# Reading a minibinder interface on a Shewanella response regulator receiver protein

The target is a response regulator receiver protein from Shewanella: MDKSKILIIDDDPVCTGVLLAILGDDYDVTTANSGSGGIDILSSQTPDLILLDITMPEVNGYQVLKFLQEDPSRIDIPVVVISTLVESSDQEFAIKLGADDYVNKPIMPNVIQEKLEKYLR

The starting binder has 84 residues: SIYARKIIKAVKYVMRILRKVRDSNLSKEEKRRIVNRMEREMEKQYKFYEKYLKEEGLKDYLREFLALKKESRELFKKVKRELQ

Backbone model:
């Protein structure tokens, strides 16, 4: 039985650790601790869904969204942004750049699992 | 409750990551930056997890969580002392 593949891109080890703890039994989870690391993984793997932090140093989440938008083979991968940015304009901007949904930190298990179920079949 | 178990698991897993950072080949300065950020983020998580467990009336899970929170805070203090 093949589990859905989730790529987590976040430079915060608490966020990746929490997400691994919540999701690792139910999904095939790969993590990247930088935007550039996430792009490298995407060059050789096709996840079923991406969990993406926006506020990362050097290569931020908006740059990762742009990378995904520019590649026809990856444009349909659901992207759920996870961030401390709570303003509606920030959420709207992430959606404009190709994100499918938005979840605020701190990460609650019920919220993140519901979002994944929404976008995974 | 499946979500309460996942909260407990999350605290335990972050403690494992903290120990891996402590024992890694990273520089002392890099370890300090990572550990301080981890502590700040976990303190935010504790508040929301504790509120959820209280509001759901999950007393046994709350007791377990509070014990883990204390253990986690003690581990952070110990690791930070080692990195001074």

The site on the target has a nonpolar stretch, including Pro13, Val14, Gly17, Val18, Ala21, Pro106, Met108 and Pro109, and two acidic pairs, Asp11/Asp12 and Asp25/Asp26. The binder meets it with helix 1 (contacts from positions 3 to 14) and helix 2 (37 to 52).

Every structure and outcome here is computed, not measured in an assay. Each design mutates the best binder so far, the incumbent, and replaces it only if predicted to be better.

## 1. p.Lys6Arg/p.Tyr49Asn

For p.Lys6Arg/p.Tyr49Asn, predicted affinity falls sharply relative to the start. Binder Lys6 normally forms a salt bridge with target Asp26 and a hydrogen bond to the Ile22 backbone, while binder Tyr49 rests on target Met108. The variant cannot be placed reliably, so its new contacts are unknown, and either mutation could be responsible.

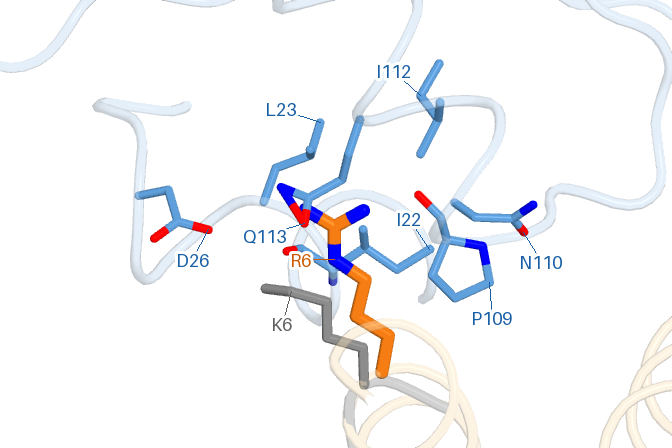
p.Lys6Arg overlaid on the earlier pose, with the old side chain gray, the new one orange, and target residues including Ile22, Asp26 and Pro109 blue. Each close-up shows one of several predicted models, with close polar atoms joined by dashes; the text follows the consensus of the predictions, so the two can differ.

## 2. p.Ile7Glu

p.Ile7Glu is predicted to weaken binding. Binder Ile7 lies against target Pro109. No dependable pose emerges for the variant, but a carboxylate is plausibly a poor partner for that nonpolar ring.

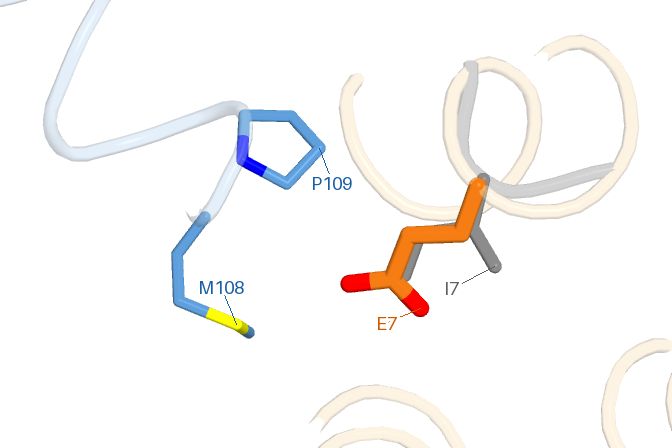
p.Ile7Glu beside target Met108 and Pro109.

## 3. p.Ile17Val

Variant p.Ile17Val is modelled as affinity-lowering. Binder Ile17, on helix 1, only grazes target Pro13 and Gly17, and the variant's placement is uncertain. The contacts do not explain this loss.

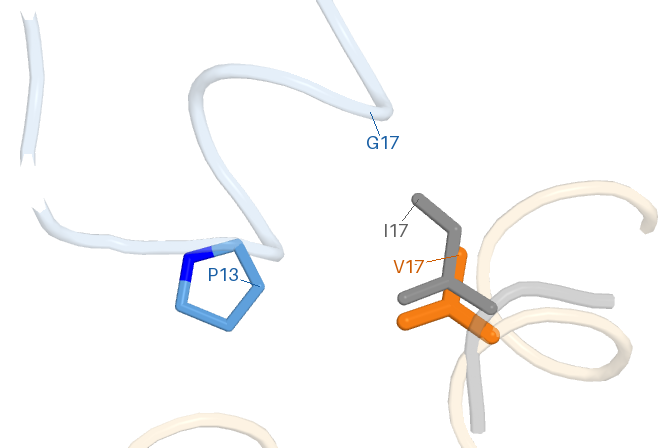
p.Ile17Val with target Pro13 and Gly17.

## 4. p.Lys6Met/p.Met38Trp

Predicted binding by p.Lys6Met/p.Met38Trp trails the incumbent's by a wide margin. Methionine cannot reproduce the polar bonds from binder Lys6 to target Asp26 and Ile22, and tryptophan adds bulk where binder Met38 meets target Pro13 and Val14. Either could hurt, though there is no trustworthy pose to check against.

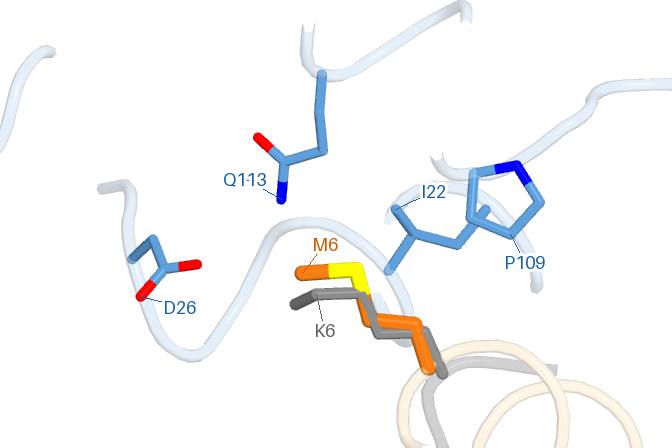
p.Lys6Met among target Ile22, Asp26, Pro109 and Gln113.

## 5. p.Tyr13Val

For p.Tyr13Val, predicted affinity rises sharply. Binder Tyr13 covers target Gly17, Leu20 and Ala21, whereas valine keeps only Gly17 and Ala21. Glycine and alanine make a flat patch of helix, and a compact side chain may let the binder settle closer to it. This design becomes the incumbent.

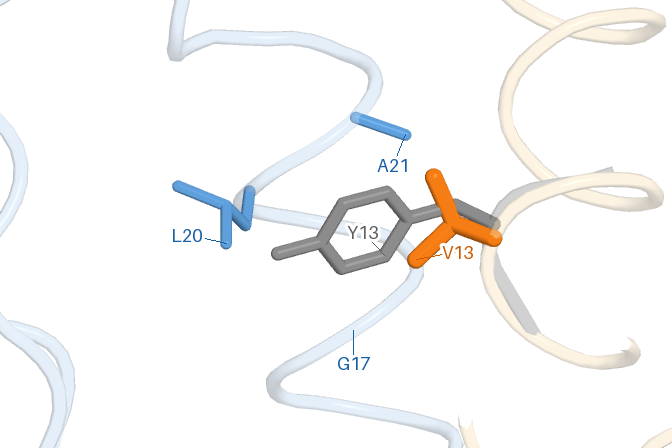
p.Tyr13Val facing target Gly17, Leu20 and Ala21.

## 6. p.Val13His

p.Val13His is predicted to weaken binding. Histidine touches target Gly17 and Ala21 just as valine does, so the partners alone do not explain it. With both histidine and tyrosine behind valine, the likely preference is for something small and nonpolar. Valine stays.

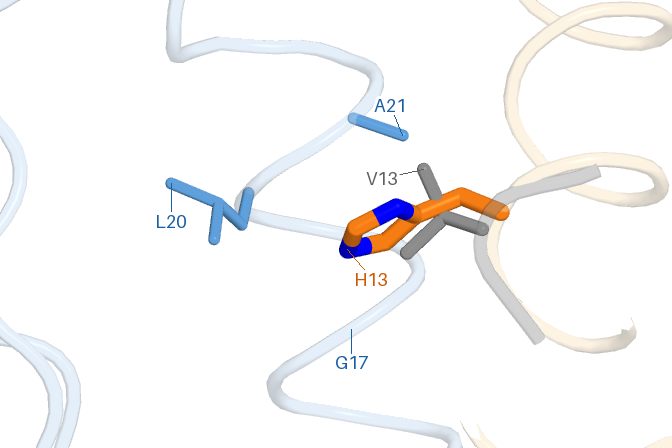
p.Val13His facing target Gly17, Leu20 and Ala21.

## 7. p.Lys9Leu

Variant p.Lys9Leu is modelled as affinity-lowering. Leucine preserves the contact with target Ala21 but gives up the salt bridge to Asp25. That suggests lysine's charged tip contributes something its hydrocarbon stem cannot.

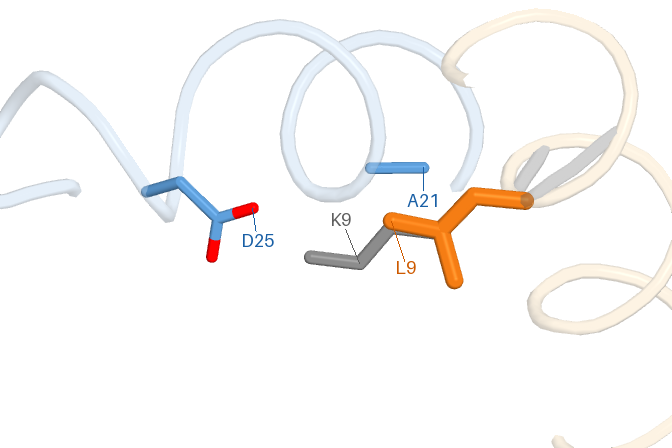
p.Lys9Leu near target Ala21 and Asp25.

## 8. p.Lys44Met

Predicted binding by p.Lys44Met resembles the incumbent's. On helix 2, binder Lys44 hardly reaches target Pro106, while methionine sits against it. The added contact brings no evident benefit, and the mutation is not kept.

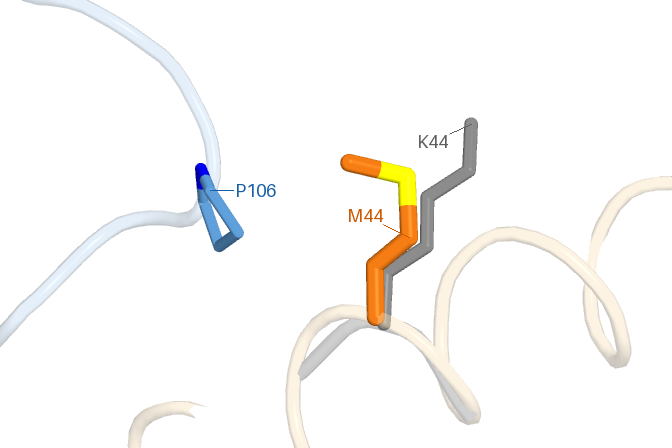
p.Lys44Met beside target Pro106.

## 9. p.Arg37Tyr/p.Gln45Phe

For p.Arg37Tyr/p.Gln45Phe, predicted affinity falls. Binder position 37 trades its salt bridge with target Asp11 for a hydrogen bond to Asp12 and contact with Pro13. Position 45 shifts from target Pro106 to Val18.

Elsewhere, binder Tyr49 leaves target Met108 and gains a hydrogen bond to the Ile107 backbone, and binder Lys6 loses target Pro109. The missing charge pair is a reasonable suspect, but the two mutations cannot be separated.

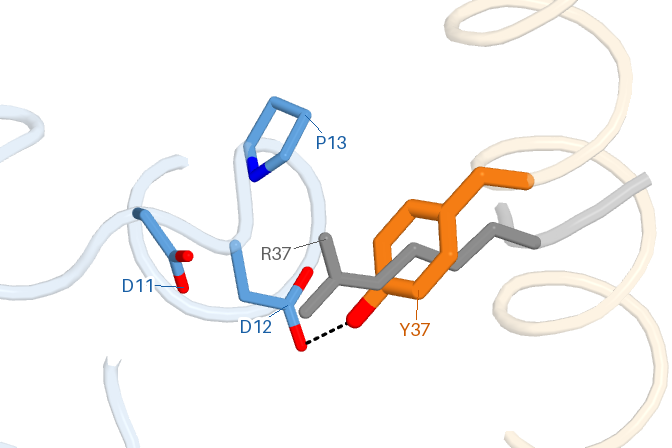
p.Arg37Tyr with target Asp11, Asp12 and Pro13.

## 10. p.Phe48Ala

p.Phe48Ala is predicted to strengthen binding greatly. Alanine touches target Pro106 as phenylalanine does, and the gains appear further along helix 2. Binder Arg37 adds a salt bridge to target Asp12, binder Glu41 reaches target Cys15, and binder Gln45 hydrogen-bonds to the target's Ile107 backbone. The ring probably props the helix away from the target's loop. This design becomes the incumbent.

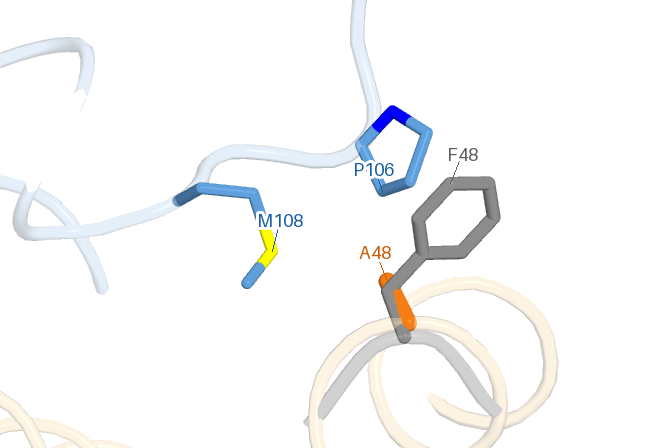
p.Phe48Ala beside target Pro106 and Met108.

## 11. p.Tyr52Trp

Variant p.Tyr52Trp is modelled as affinity-preserving. Either aromatic ring lies on target Met108, a common pairing for methionine. The larger one seems to add nothing, so tyrosine stays.

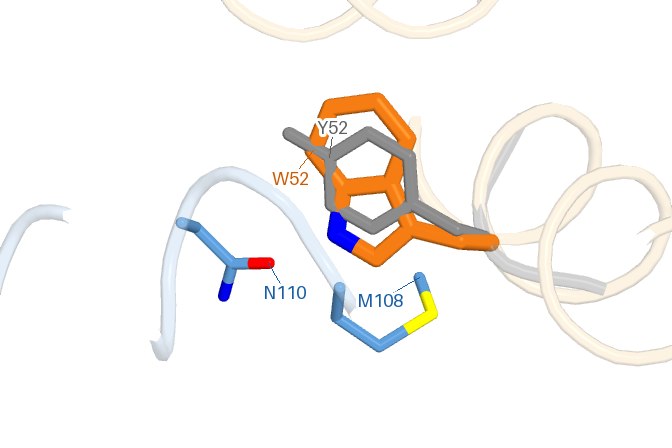
p.Tyr52Trp near target Met108 and Asn110.

## 12. p.Lys9Ile/p.Met38Trp

Predicted binding by p.Lys9Ile/p.Met38Trp falls far behind the incumbent's. Binder Ile9 loses the salt bridge to target Asp25 and scarcely reaches Ala21. Binder Trp38 keeps target Pro13 and Val14 and adds a hydrogen bond to Asp12.

However, binder Arg37 loses its bridge to target Asp11 and its packing against Asp12, and target Val14 now meets binder Ile17 instead of binder Val14. Crowding by tryptophan may compound the lost charge, although p.Met38Trp is never tested alone.

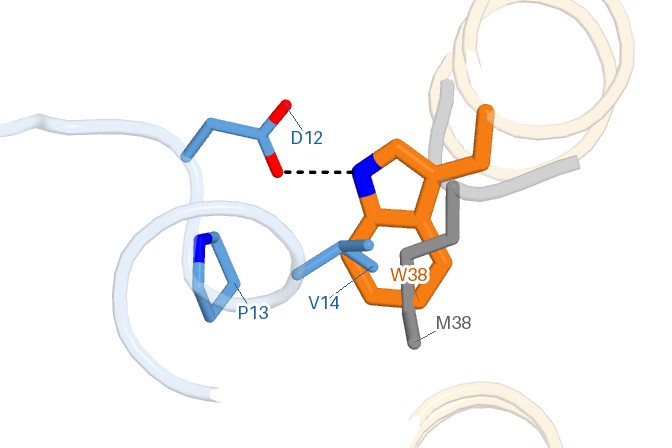
p.Met38Trp with target Asp12, Pro13 and Val14.

## 13. p.Val14Ser/p.Tyr52His

For p.Val14Ser/p.Tyr52His, predicted affinity drops steeply. Serine nearly abandons the contact between binder Val14 and target Val14, while binder His52 stays on target Met108. Binder Tyr3 and Met38 lose target Gln113 and Pro13 respectively, and the salt bridge to target Asp12 goes too. A small polar residue in a hydrophobic contact is a plausible cause, but histidine may share the blame.

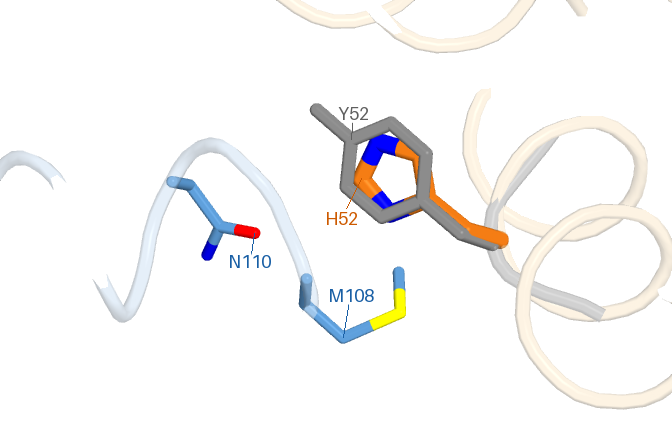
p.Tyr52His near target Met108 and Asn110.

## 14. p.Tyr3Gln/p.Ile7Met

p.Tyr3Gln/p.Ile7Met is predicted to leave binding about unchanged. Binder Gln3 keeps target Pro109 and Asn110 but drops Gln113, which binder Lys6 picks up. Binder Met7, like isoleucine, offers target Pro109 a nonpolar surface. Helix 2 gains contact with target Pro109 but loses the Asp12 salt bridge and Cys15. These shifts may cancel, and neither mutation is kept.

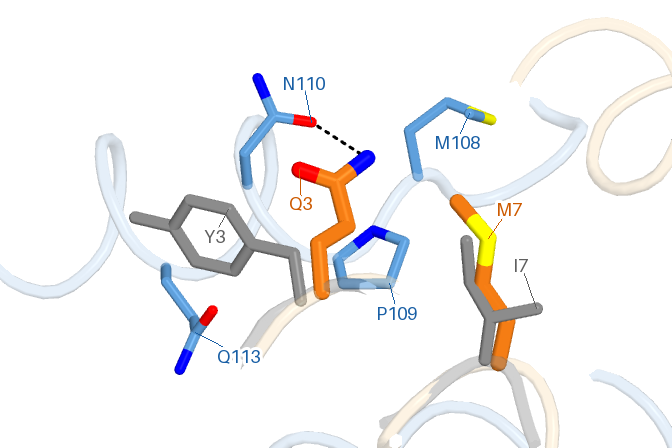
p.Tyr3Gln/p.Ile7Met with target Met108, Pro109, Asn110 and Gln113.

## 15. p.Tyr3Trp

Variant p.Tyr3Trp is modelled as affinity-preserving. Tryptophan covers the same target residues as tyrosine, Pro109, Asn110 and Gln113, and binder Glu41 gains contact with target Asp12. Position 3 looks tolerant, and tyrosine stays.

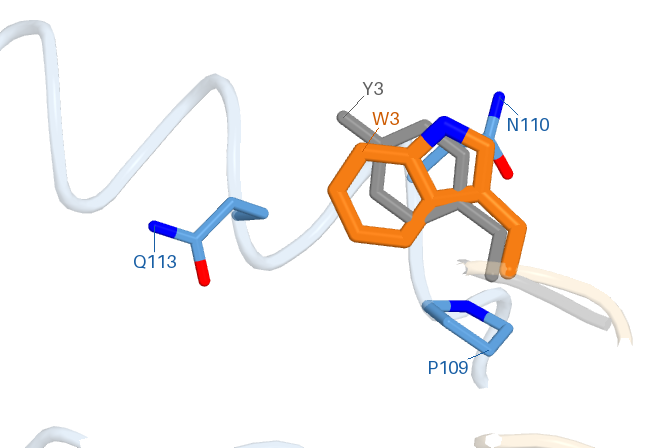
p.Tyr3Trp beside target Pro109, Asn110 and Gln113.

## 16. p.Arg37Glu

Predicted binding by p.Arg37Glu trails the incumbent's. Binder Arg37 pairs with target Asp11 and Asp12, whereas glutamate finds no lasting partner. Binder Glu41 also loses target Cys15. This single mutation supports the idea that the acidic loop favors a positive charge opposite it.

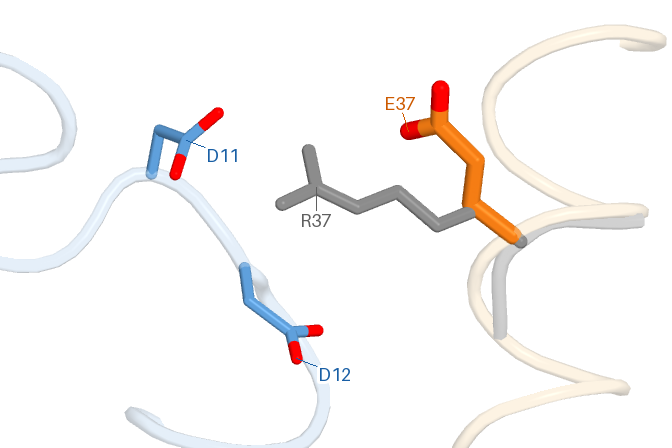
p.Arg37Glu facing target Asp11 and Asp12.

## 17. p.Glu41Gln/p.Tyr49Trp

For p.Glu41Gln/p.Tyr49Trp, predicted affinity rises. Binder Glu41 holds a negative charge near target Asp12, while neutral glutamine rests against that aspartate and keeps target Val14 and Cys15. Binder Trp49 retains tyrosine's contact with target Met108 and its hydrogen bond to the Ile107 backbone, and also reaches Val18. Less repulsion, more nonpolar contact or both could explain the gain. Both mutations are carried forward.

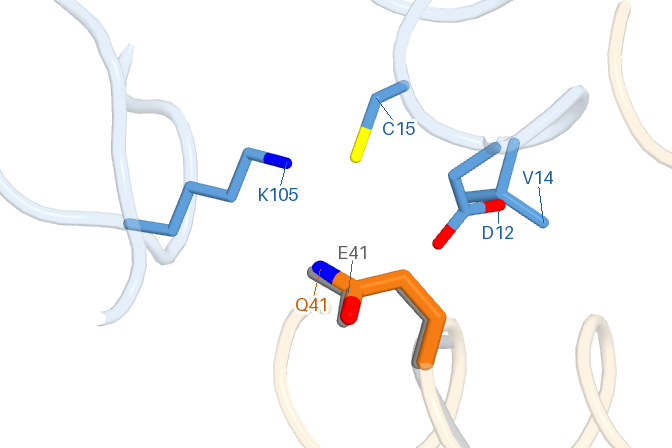
p.Glu41Gln among target Asp12, Val14, Cys15 and Lys105.

## What the target wants from a binder

The best design overall is design 17, which carries p.Tyr13Val/p.Glu41Gln/p.Phe48Ala/p.Tyr49Trp. Its interface is modelled with confidence, and it is predicted to bind far better than the start.

Its sequence is: SIYARKIIKAVKVVMRILRKVRDSNLSKEEKRRIVNRMERQMEKQYKAWEKYLKEEGLKDYLREFLALKKESRELFKKVKRELQ

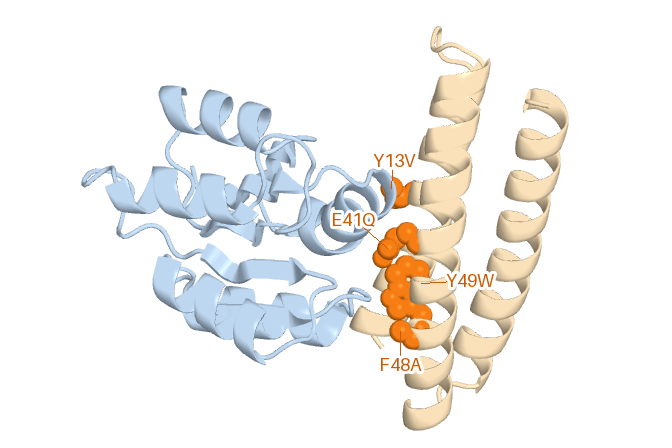
The final complex, with the target pale blue, the binder pale orange and the side chains that differ from the start as orange spheres.

The predictions favor small side chains at binder positions 13 and 48. Valine opposite target Gly17 and Ala21, and alanine opposite target Pro106, give the largest gains, each replacing an aromatic ring.

They also favor positive charges facing the acidic pairs: binder Lys9 for target Asp25, and binder Arg37 for target Asp11 and Asp12. Binder Lys6 opposite target Asp26 and neutral binder Gln41 beside target Asp12 fit the same electrostatic picture, though their evidence comes only from paired mutations.

Across the nonpolar stretch, the favored binder has aliphatic residues at 7, 14 and 38, and aromatics at 49 and 52 against target Met108. Binder Gln45 and Trp49 add hydrogen bonds to the target's Ile107 backbone. Positions 3, 44 and 52 each accept some substitution without a predicted gain.

In the binder, the predictions argue against rings at 13 or 48, glutamate at 7 or 37, removing the charge at 9, and shortening Ile17. Tryptophan at 38 and serine at 14 are also suspect, although each fares poorly only alongside another mutation.